A pocket lined with histidines and hydrophobic side chains, with both acids and an arginine around its rim, asks a binder to satisfy polar groups and cover greasy surface at once. This is the site on a putative Hit-like protein from Actinomycetes, approached here by a 70-residue, three-helix minibinder. Every structure and every change in binding below comes from prediction, not measurement.

Target sequence: MTTSAPQAPKVSDFYCDEALNGRTPVKVVEETDSVLAFEHTRPSYPVHIVVVPKKHIPSLVNLGDGTEEDLVDVFRVVRAVAARVREEYGAACVVTNEGVYQESKHLHVHVLFRGDLPEGLA

Starting binder, the initial lead: MTQNEIVLAFIELQDNFELQPDPELFRKHFEKFVEELEESGLYGSMSEEFREEFEEFKKKYEAYMAAHSQ

Backbone model:
């Protein structure tokens, strides 16, 4: 934990220290002044992109010191990324977790292609 | 692997875990990560925070795998 103050917004050391600081190369899919989208190198699905605000925002439900405008910024990128995945692969799934399902306490939104549907379901 | 690459790989492992993947697929991801971490020789030089986070995650992983082997 990098925070030194109990009242300060929480910062996820791993997201803020590694993905957002540029020291470790990531496969950037989209980036704005406030938002980064990058692709996993070892995904469990054929496509796994993660979209994160550069500001520390704990989660969708708990904005901390973030604002609804910060969420709009994130979801503009989520929308663009999901559209590209759908166009290229035919489908996209968008997931963000809350509470005990959320491993890292920095808002992150997964954009996935989970693989082709079985014949007859498409 | 560098220390920074290890941290990124760990973040990806956590991201995969929270999506509730197939347990056998996730076991392979977890075991591959551990193998690479061991081969790197860097575990002892990682930050104390990294080691605490990894050991806590390993406990979650072991509980998850035990629950899905029943």
């Amino acid at each position: 934990m990098t925070t030194s103050a109990p009242q300060a917004p929480k910062v996820s050391d791993f997201y803020c220290d590694e993905a957002l600081n540029g020291r470790t190369p990531v496969k950037v899919v989209e980036e704005t002044d406030s938002v980064l989208a990058f692709e996993h190198t070892r995904p469990s699905y054929p496509v796994h992109i993660v979209v994160v605000p550069k500001k520390h925002i704990p989660s969708l439900v708990n904005l901390g010191d973030g604002t609804e405008e910060d969420l709009v910024d994130v979801f503009r990128v989520v929308r663009a990324v999901a559209a590209r995945v759908r166009e290229e692969y035919g489908a996209a799934c968008v997931v963000t977790n809350e509470g005990v399902y959320q491993e890292s306490k920095h808002l992150h939104v997964h954009v996935l292609f989970r693989g082709d549907l079985p014949e007859g379901l498409a | 692997m560098t220390q920074n690459e290890i941290v990124l790989a760990f973040i990806e492992l956590q991201d995969n875990f929270e999506l509730q993947p197939d347990p056998e697929l996730f076991r392979k991801h977890f075991e591959k990560f551990v193998e690479e971490l061991e081969e790197s020789g860097l575990y002892g030089s990682m930050s104390e925070e990294f080691r605490e986070e990894f050991e806590e995650f390993k406990k979650k992983y072991e509980a998850y795998m035990a629950a899905h082997s029943q």

The first design combines Gln14Asn, Leu19Trp and Phe57Asn. Binder Gln14 touches target Glu103 and Ser104, Leu19 nestles among target Tyr45, Val95, His110 and Leu112, and Phe57 grazes target Glu103. Predicted affinity is lower. No reliable pose emerges; tryptophan may overfill the pocket, but its effect is not isolated.

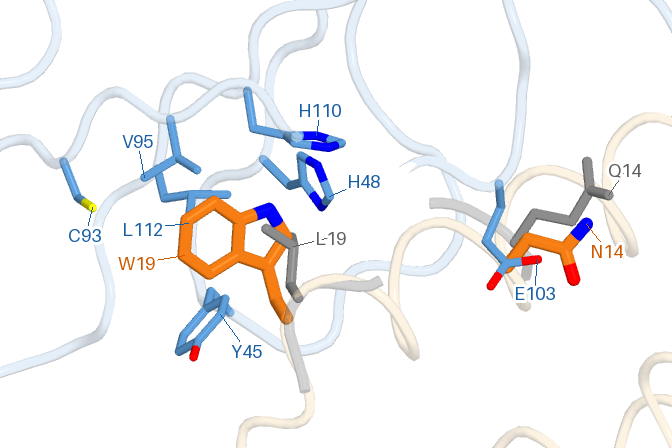
Leu19Trp and Gln14Asn, old side chains gray and new orange, with target residues including Tyr45, Glu103 and His110 in blue. Only one of the repeated predictions is pictured each time, with dashes for its possible hydrogen bonds; the text goes by what most predictions agree on, which may be fewer bonds.

Next come Val7Trp, Phe10Ile and Glu49Leu. Binder Val7 and Phe10 rest on target Phe14, while Glu49 sits near target Asp13. Computed binding is essentially unchanged. Trp7 keeps valine's partners, Ile10 loses steady contact and Leu49 reaches target Pro9, so gains and losses may cancel.

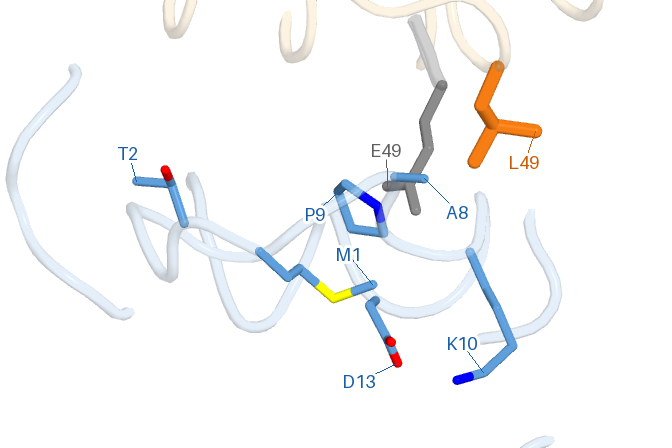
Glu49Leu with target Pro9, Lys10 and Asp13.

Asp15Asn and Phe50Tyr alter an aspartate hydrogen-bonded to target Tyr15 and His40, and a ring lying against target Phe14. The prediction is about level, so the starting binder remains the current lead. Asn15 trades target Tyr15 for His108, perhaps an even exchange, while Tyr50 only skims the surface.

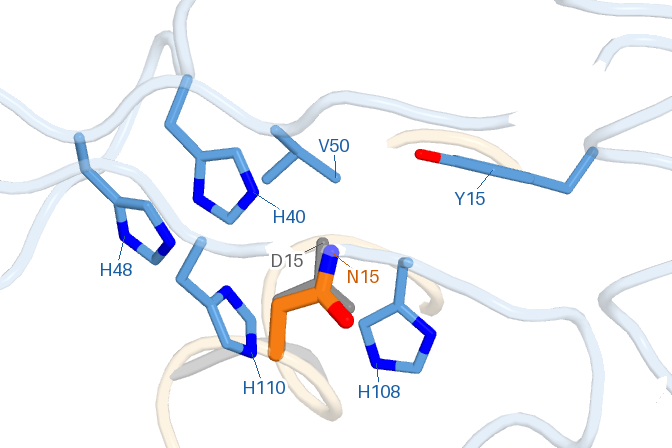
Asp15Asn with target Tyr15, His40, His108 and His110.

Val7Ala and Gln14Met both fall in helix 1, where the valine touches target Phe14 and Glu18, and the glutamine hydrogen-bonds to target Ser104. The pair is predicted to strengthen binding and enters the current lead. Ala7 keeps only target Glu18, while Met14 lies against target Phe14 and Glu103. A flexible nonpolar chain may suit that ring, though either mutation could be responsible.

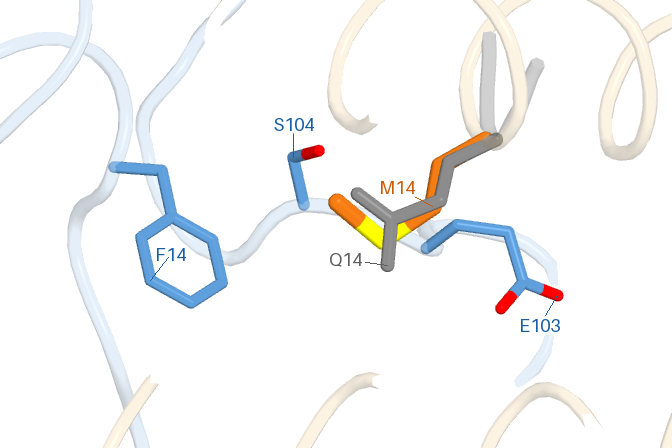
Gln14Met with target Phe14, Glu103 and Ser104.

Pro21Ile changes a loop residue that just brushes target Ser44. Computed binding goes up, and the mutation is kept. Ile21 presses against target Ser44 and Tyr45, probably extending the hydrophobic patch around binder Leu19.

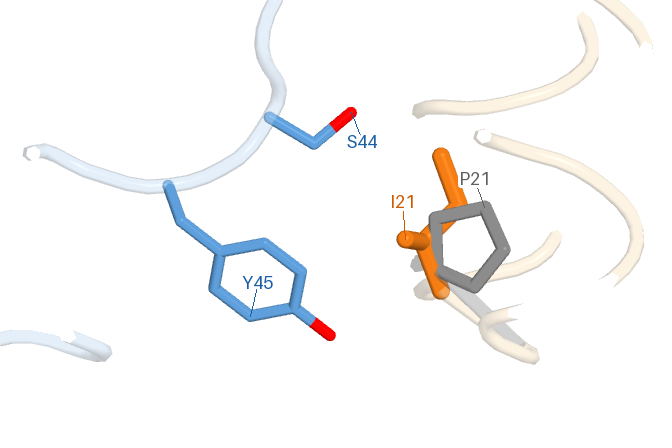
Pro21Ile with target Ser44 and Tyr45.

Ile21Leu then replaces that isoleucine, together with Leu8Glu at a leucine touching target Thr24. Predicted affinity is far lower. The binder cannot be placed with confidence, so contacts offer no explanation, although partly burying a charge at position 8 could be costly.

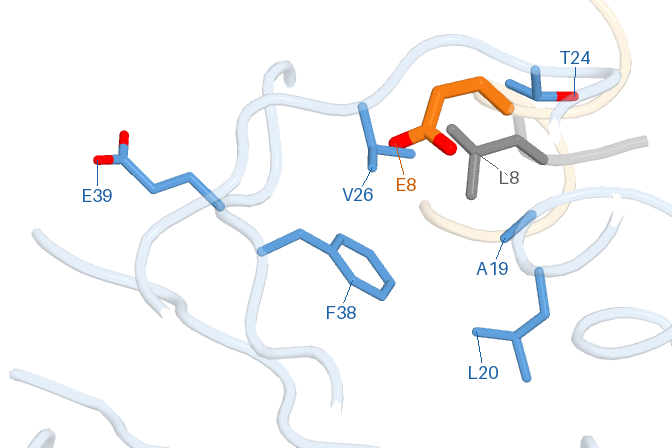
Leu8Glu with target Ala19, Thr24, Val26 and Phe38.

Glu18Asp shortens a binder glutamate that hydrogen-bonds to target Asn97, His108, His110 and the Glu103 backbone. This is predicted to weaken binding greatly. Asp18 keeps the backbone bond but loses the others and sits near the charge of target Glu103. Glutamate's extra methylene apparently supplies the reach to the histidines.

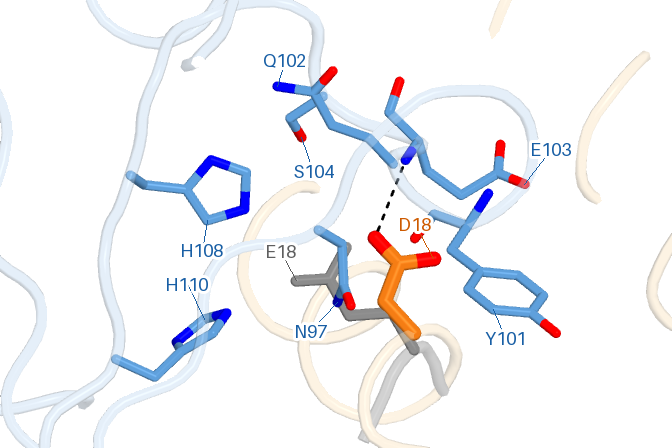
Glu18Asp with target Asn97, Glu103, His108 and His110.

Another design pairs Glu12Tyr with Glu49Asn. Binder Glu12 hydrogen-bonds to target Thr41 and forms a salt bridge with target Arg42, while Glu49 lies near target Glu18. The design comes out far behind in the prediction. Tyr12 leans on target Phe38, His40 and Arg42, but the Thr41 bonds and salt bridge vanish, as does binder Asp15's bond to His40. Ring packing seems a poor substitute for this network, though Asn49 may share the blame.

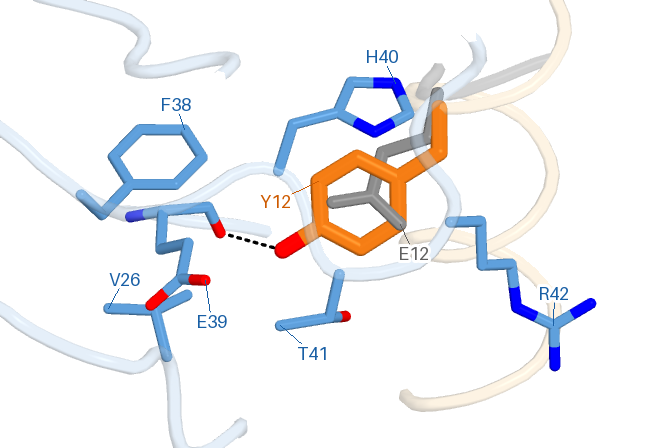
Glu12Tyr with target Phe38, His40, Thr41 and Arg42.

Met14Gln and Asn16Asp change a methionine resting on target Glu103 and an asparagine bonded to target Ser44 and the Arg42 backbone. Computed binding drops steeply. Gln14 still touches Glu103, but Asp16 loses the backbone bond, possibly because its side chain cannot donate a hydrogen. Losing methionine may also contribute.

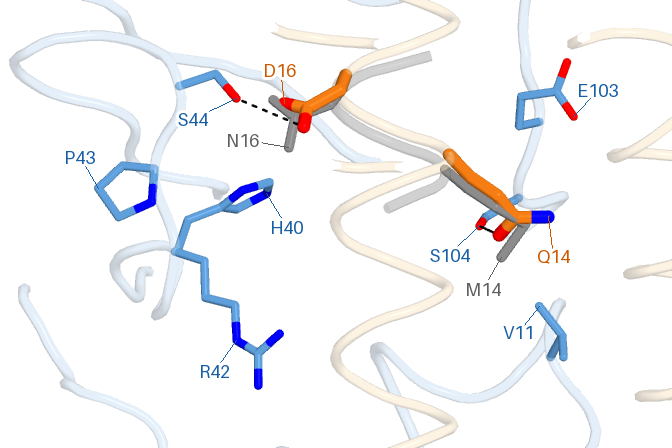
Met14Gln and Asn16Asp with target Arg42, Ser44 and Glu103.

Leu8Ile, Leu19Ala and Glu49Phe alter, respectively, the contact with target Thr24, the pocket-filling leucine and the acid near target Glu18. Together they are predicted to diminish binding severely. There is no dependable pose to inspect, but alanine would plausibly leave the pocket underfilled.

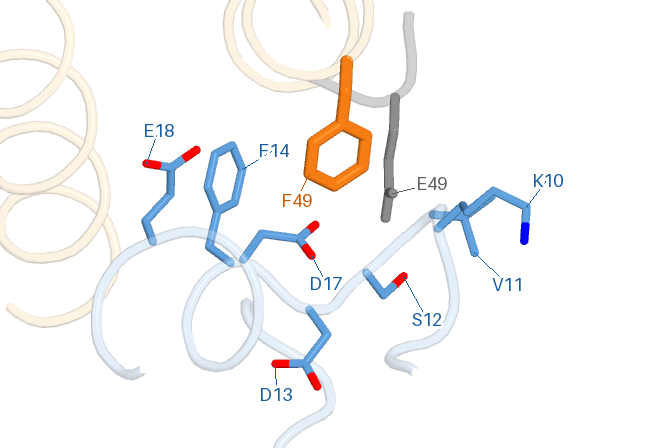
Glu49Phe with target Asp13, Phe14 and Glu18.

In a design with Gln3Arg, Asn4Ser and Lys32Arg, only Asn4 starts with a steady contact, a hydrogen bond to the backbone of target Glu18. Predicted affinity is higher, and all three join the current lead. Ser4 keeps that bond and adds one to target Asn21, Arg32 lies against target Arg42 despite their like charges, and Arg3 stays free. Either new contact might explain the gain.

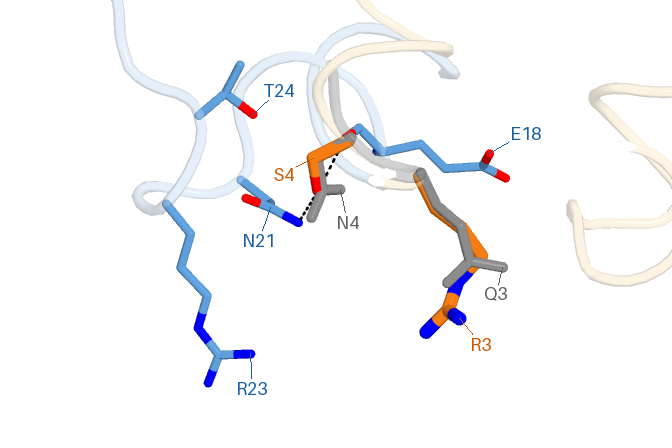
Asn4Ser and Gln3Arg with target Glu18, Asn21, Arg23 and Thr24.

Leu25Val and Lys59Ala shrink a helix 2 leucine touching target Ser44 and a helix 3 lysine with no steady partner. Computed binding goes down. Val25 hardly reaches Ser44 and Ala59 makes no lasting contact, suggesting that lost packing is the cost.

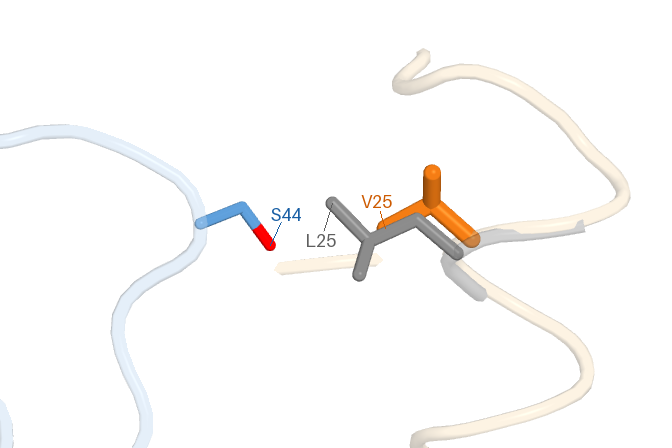
Leu25Val with target Ser44.

Asn16Glu, Phe17Tyr and Glu35Arg are tried together. Binder Asn16 bonds to target Arg42 and Ser44, Phe17 rests on target Glu103, and Glu35 lacks a steady partner. Predicted affinity is much lower. Glu16 loses both bonds, perhaps because it is too long and lacks a side-chain donor, and binder His29 loses its bond to Ser44. Tyr17 still meets Glu103.

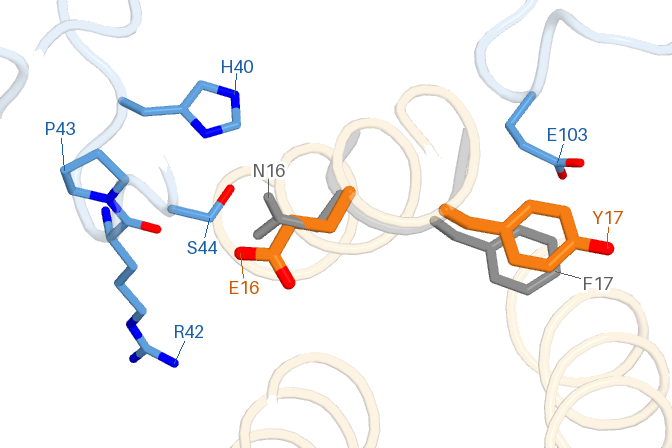
Asn16Glu and Phe17Tyr with target Arg42, Ser44 and Glu103.

Phe17Tyr, at the ring beside target Glu103, is next paired with Ser45Glu, at a binder loop position without steady target contact. This design falls far behind in the prediction. Neither position changes partners, though binder Glu12 loses a bond to target His40 and binder Glu18 its packing against Glu103. The cause is unclear.

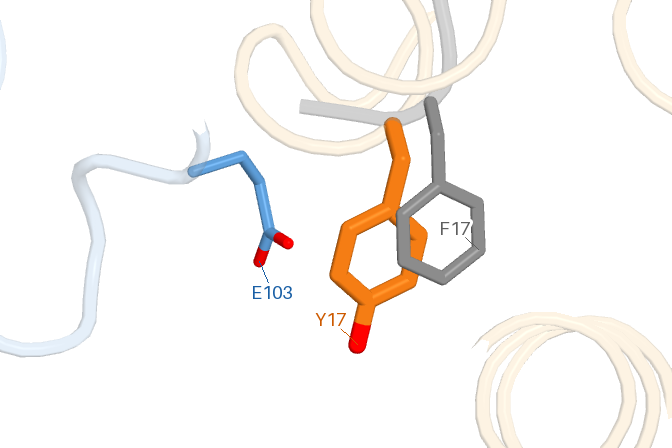
Phe17Tyr with target Glu103.

Combining Asn16Glu, Phe17Tyr and Ser45Glu alters the asparagine at target Arg42 and Ser44, the ring at target Glu103 and the free loop serine. Computed binding goes down sharply, with no trustworthy pose to show why.

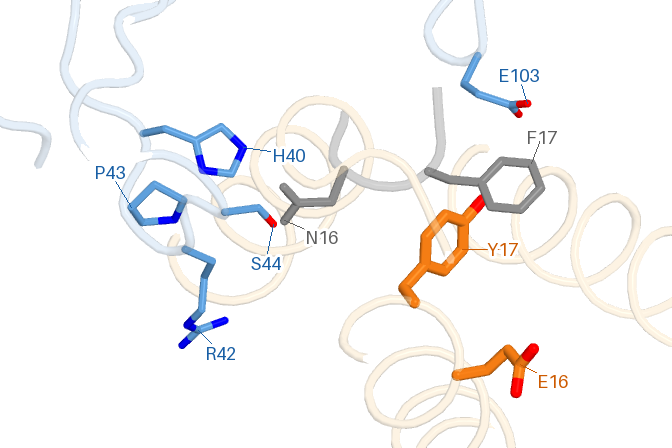
Asn16Glu and Phe17Tyr laid onto the earlier design's pose, with target Arg42, Ser44 and Glu103.

Glu53Lys reverses the charge of a helix 3 residue that lightly brushes target Ser12. Predicted affinity is far lower. Lys53 settles against target Phe14, while binder Glu18 loses its packing against target Glu103 and binder Leu19 loses contact with target Leu112. A change at the edge may thus disturb how helix 1 sits in the pocket.

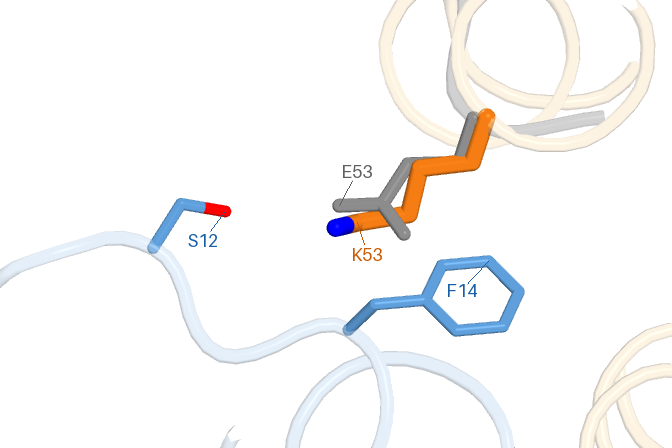
Glu53Lys with target Ser12 and Phe14.

Asn16Glu and Phe17Tyr return as a pair, changing only the asparagine bonded to target Arg42 and Ser44 and the ring beside target Glu103. They are predicted to weaken binding greatly, and the pose is uncertain. The pair therefore does its damage without mutations at positions 35 or 45, though neither member is isolated.

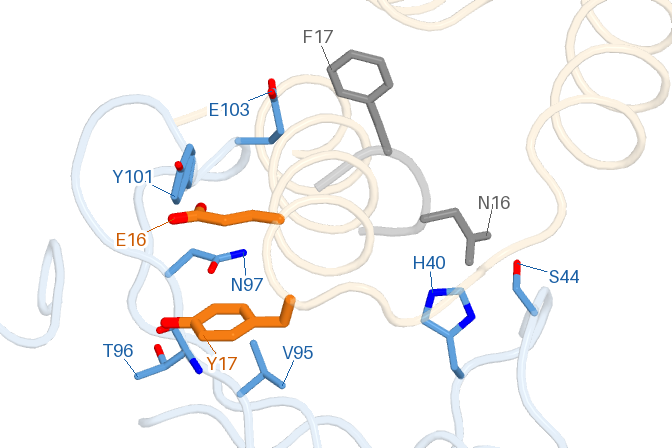
Asn16Glu and Phe17Tyr laid onto the earlier design's pose, with target His40, Ser44 and Glu103.

The best design overall carries Gln3Arg, Asn4Ser, Val7Ala, Gln14Met, Pro21Ile and Lys32Arg. Its predicted affinity is far higher than the starting binder's, and its interface is modelled with confidence.

Final binder: MTRSEIALAFIELMDNFELQIDPELFRKHFERFVEELEESGLYGSMSEEFREEFEEFKKKYEAYMAAHSQ

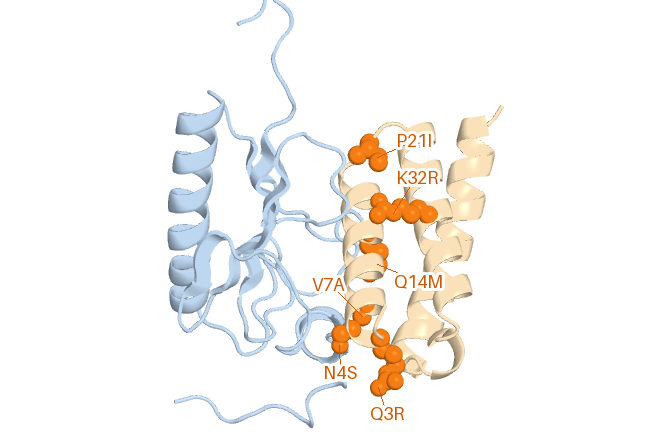
The final complex, with the target pale blue, the binder pale orange and the side chains that differ from the start as orange spheres.

The predictions favor a binder whose first helix carries the interface through precisely sized polar groups. Binder position 18 needs a glutamate's reach to target His108 and His110. Glutamate at 12 bonds to target Thr41, and asparagine at 16 bonds to target Ser44 and the Arg42 backbone. Position 15 appears to accept either aspartate or asparagine beside target His40.

Around this network, the predictions favor nonpolar cover: a medium-sized leucine at 19 in the pocket, isoleucine at 21 over target Tyr45, and leucines at 8 and 25. Binder Phe10, Ile11 and Phe50 surround target Phe14, while binder Met14 and Phe17 rest on target Glu103. Ala7 with Met14, and Ser4 with Arg3 and Arg32, are favored as groups.

The clearest things to avoid are a shorter acid at binder position 18 and lysine at 53. Designs with tryptophan or alanine at 19, acids at 8 or 16, or tyrosine at 12 or 17 also come out behind in the prediction, although those mutations appear only in combination with others.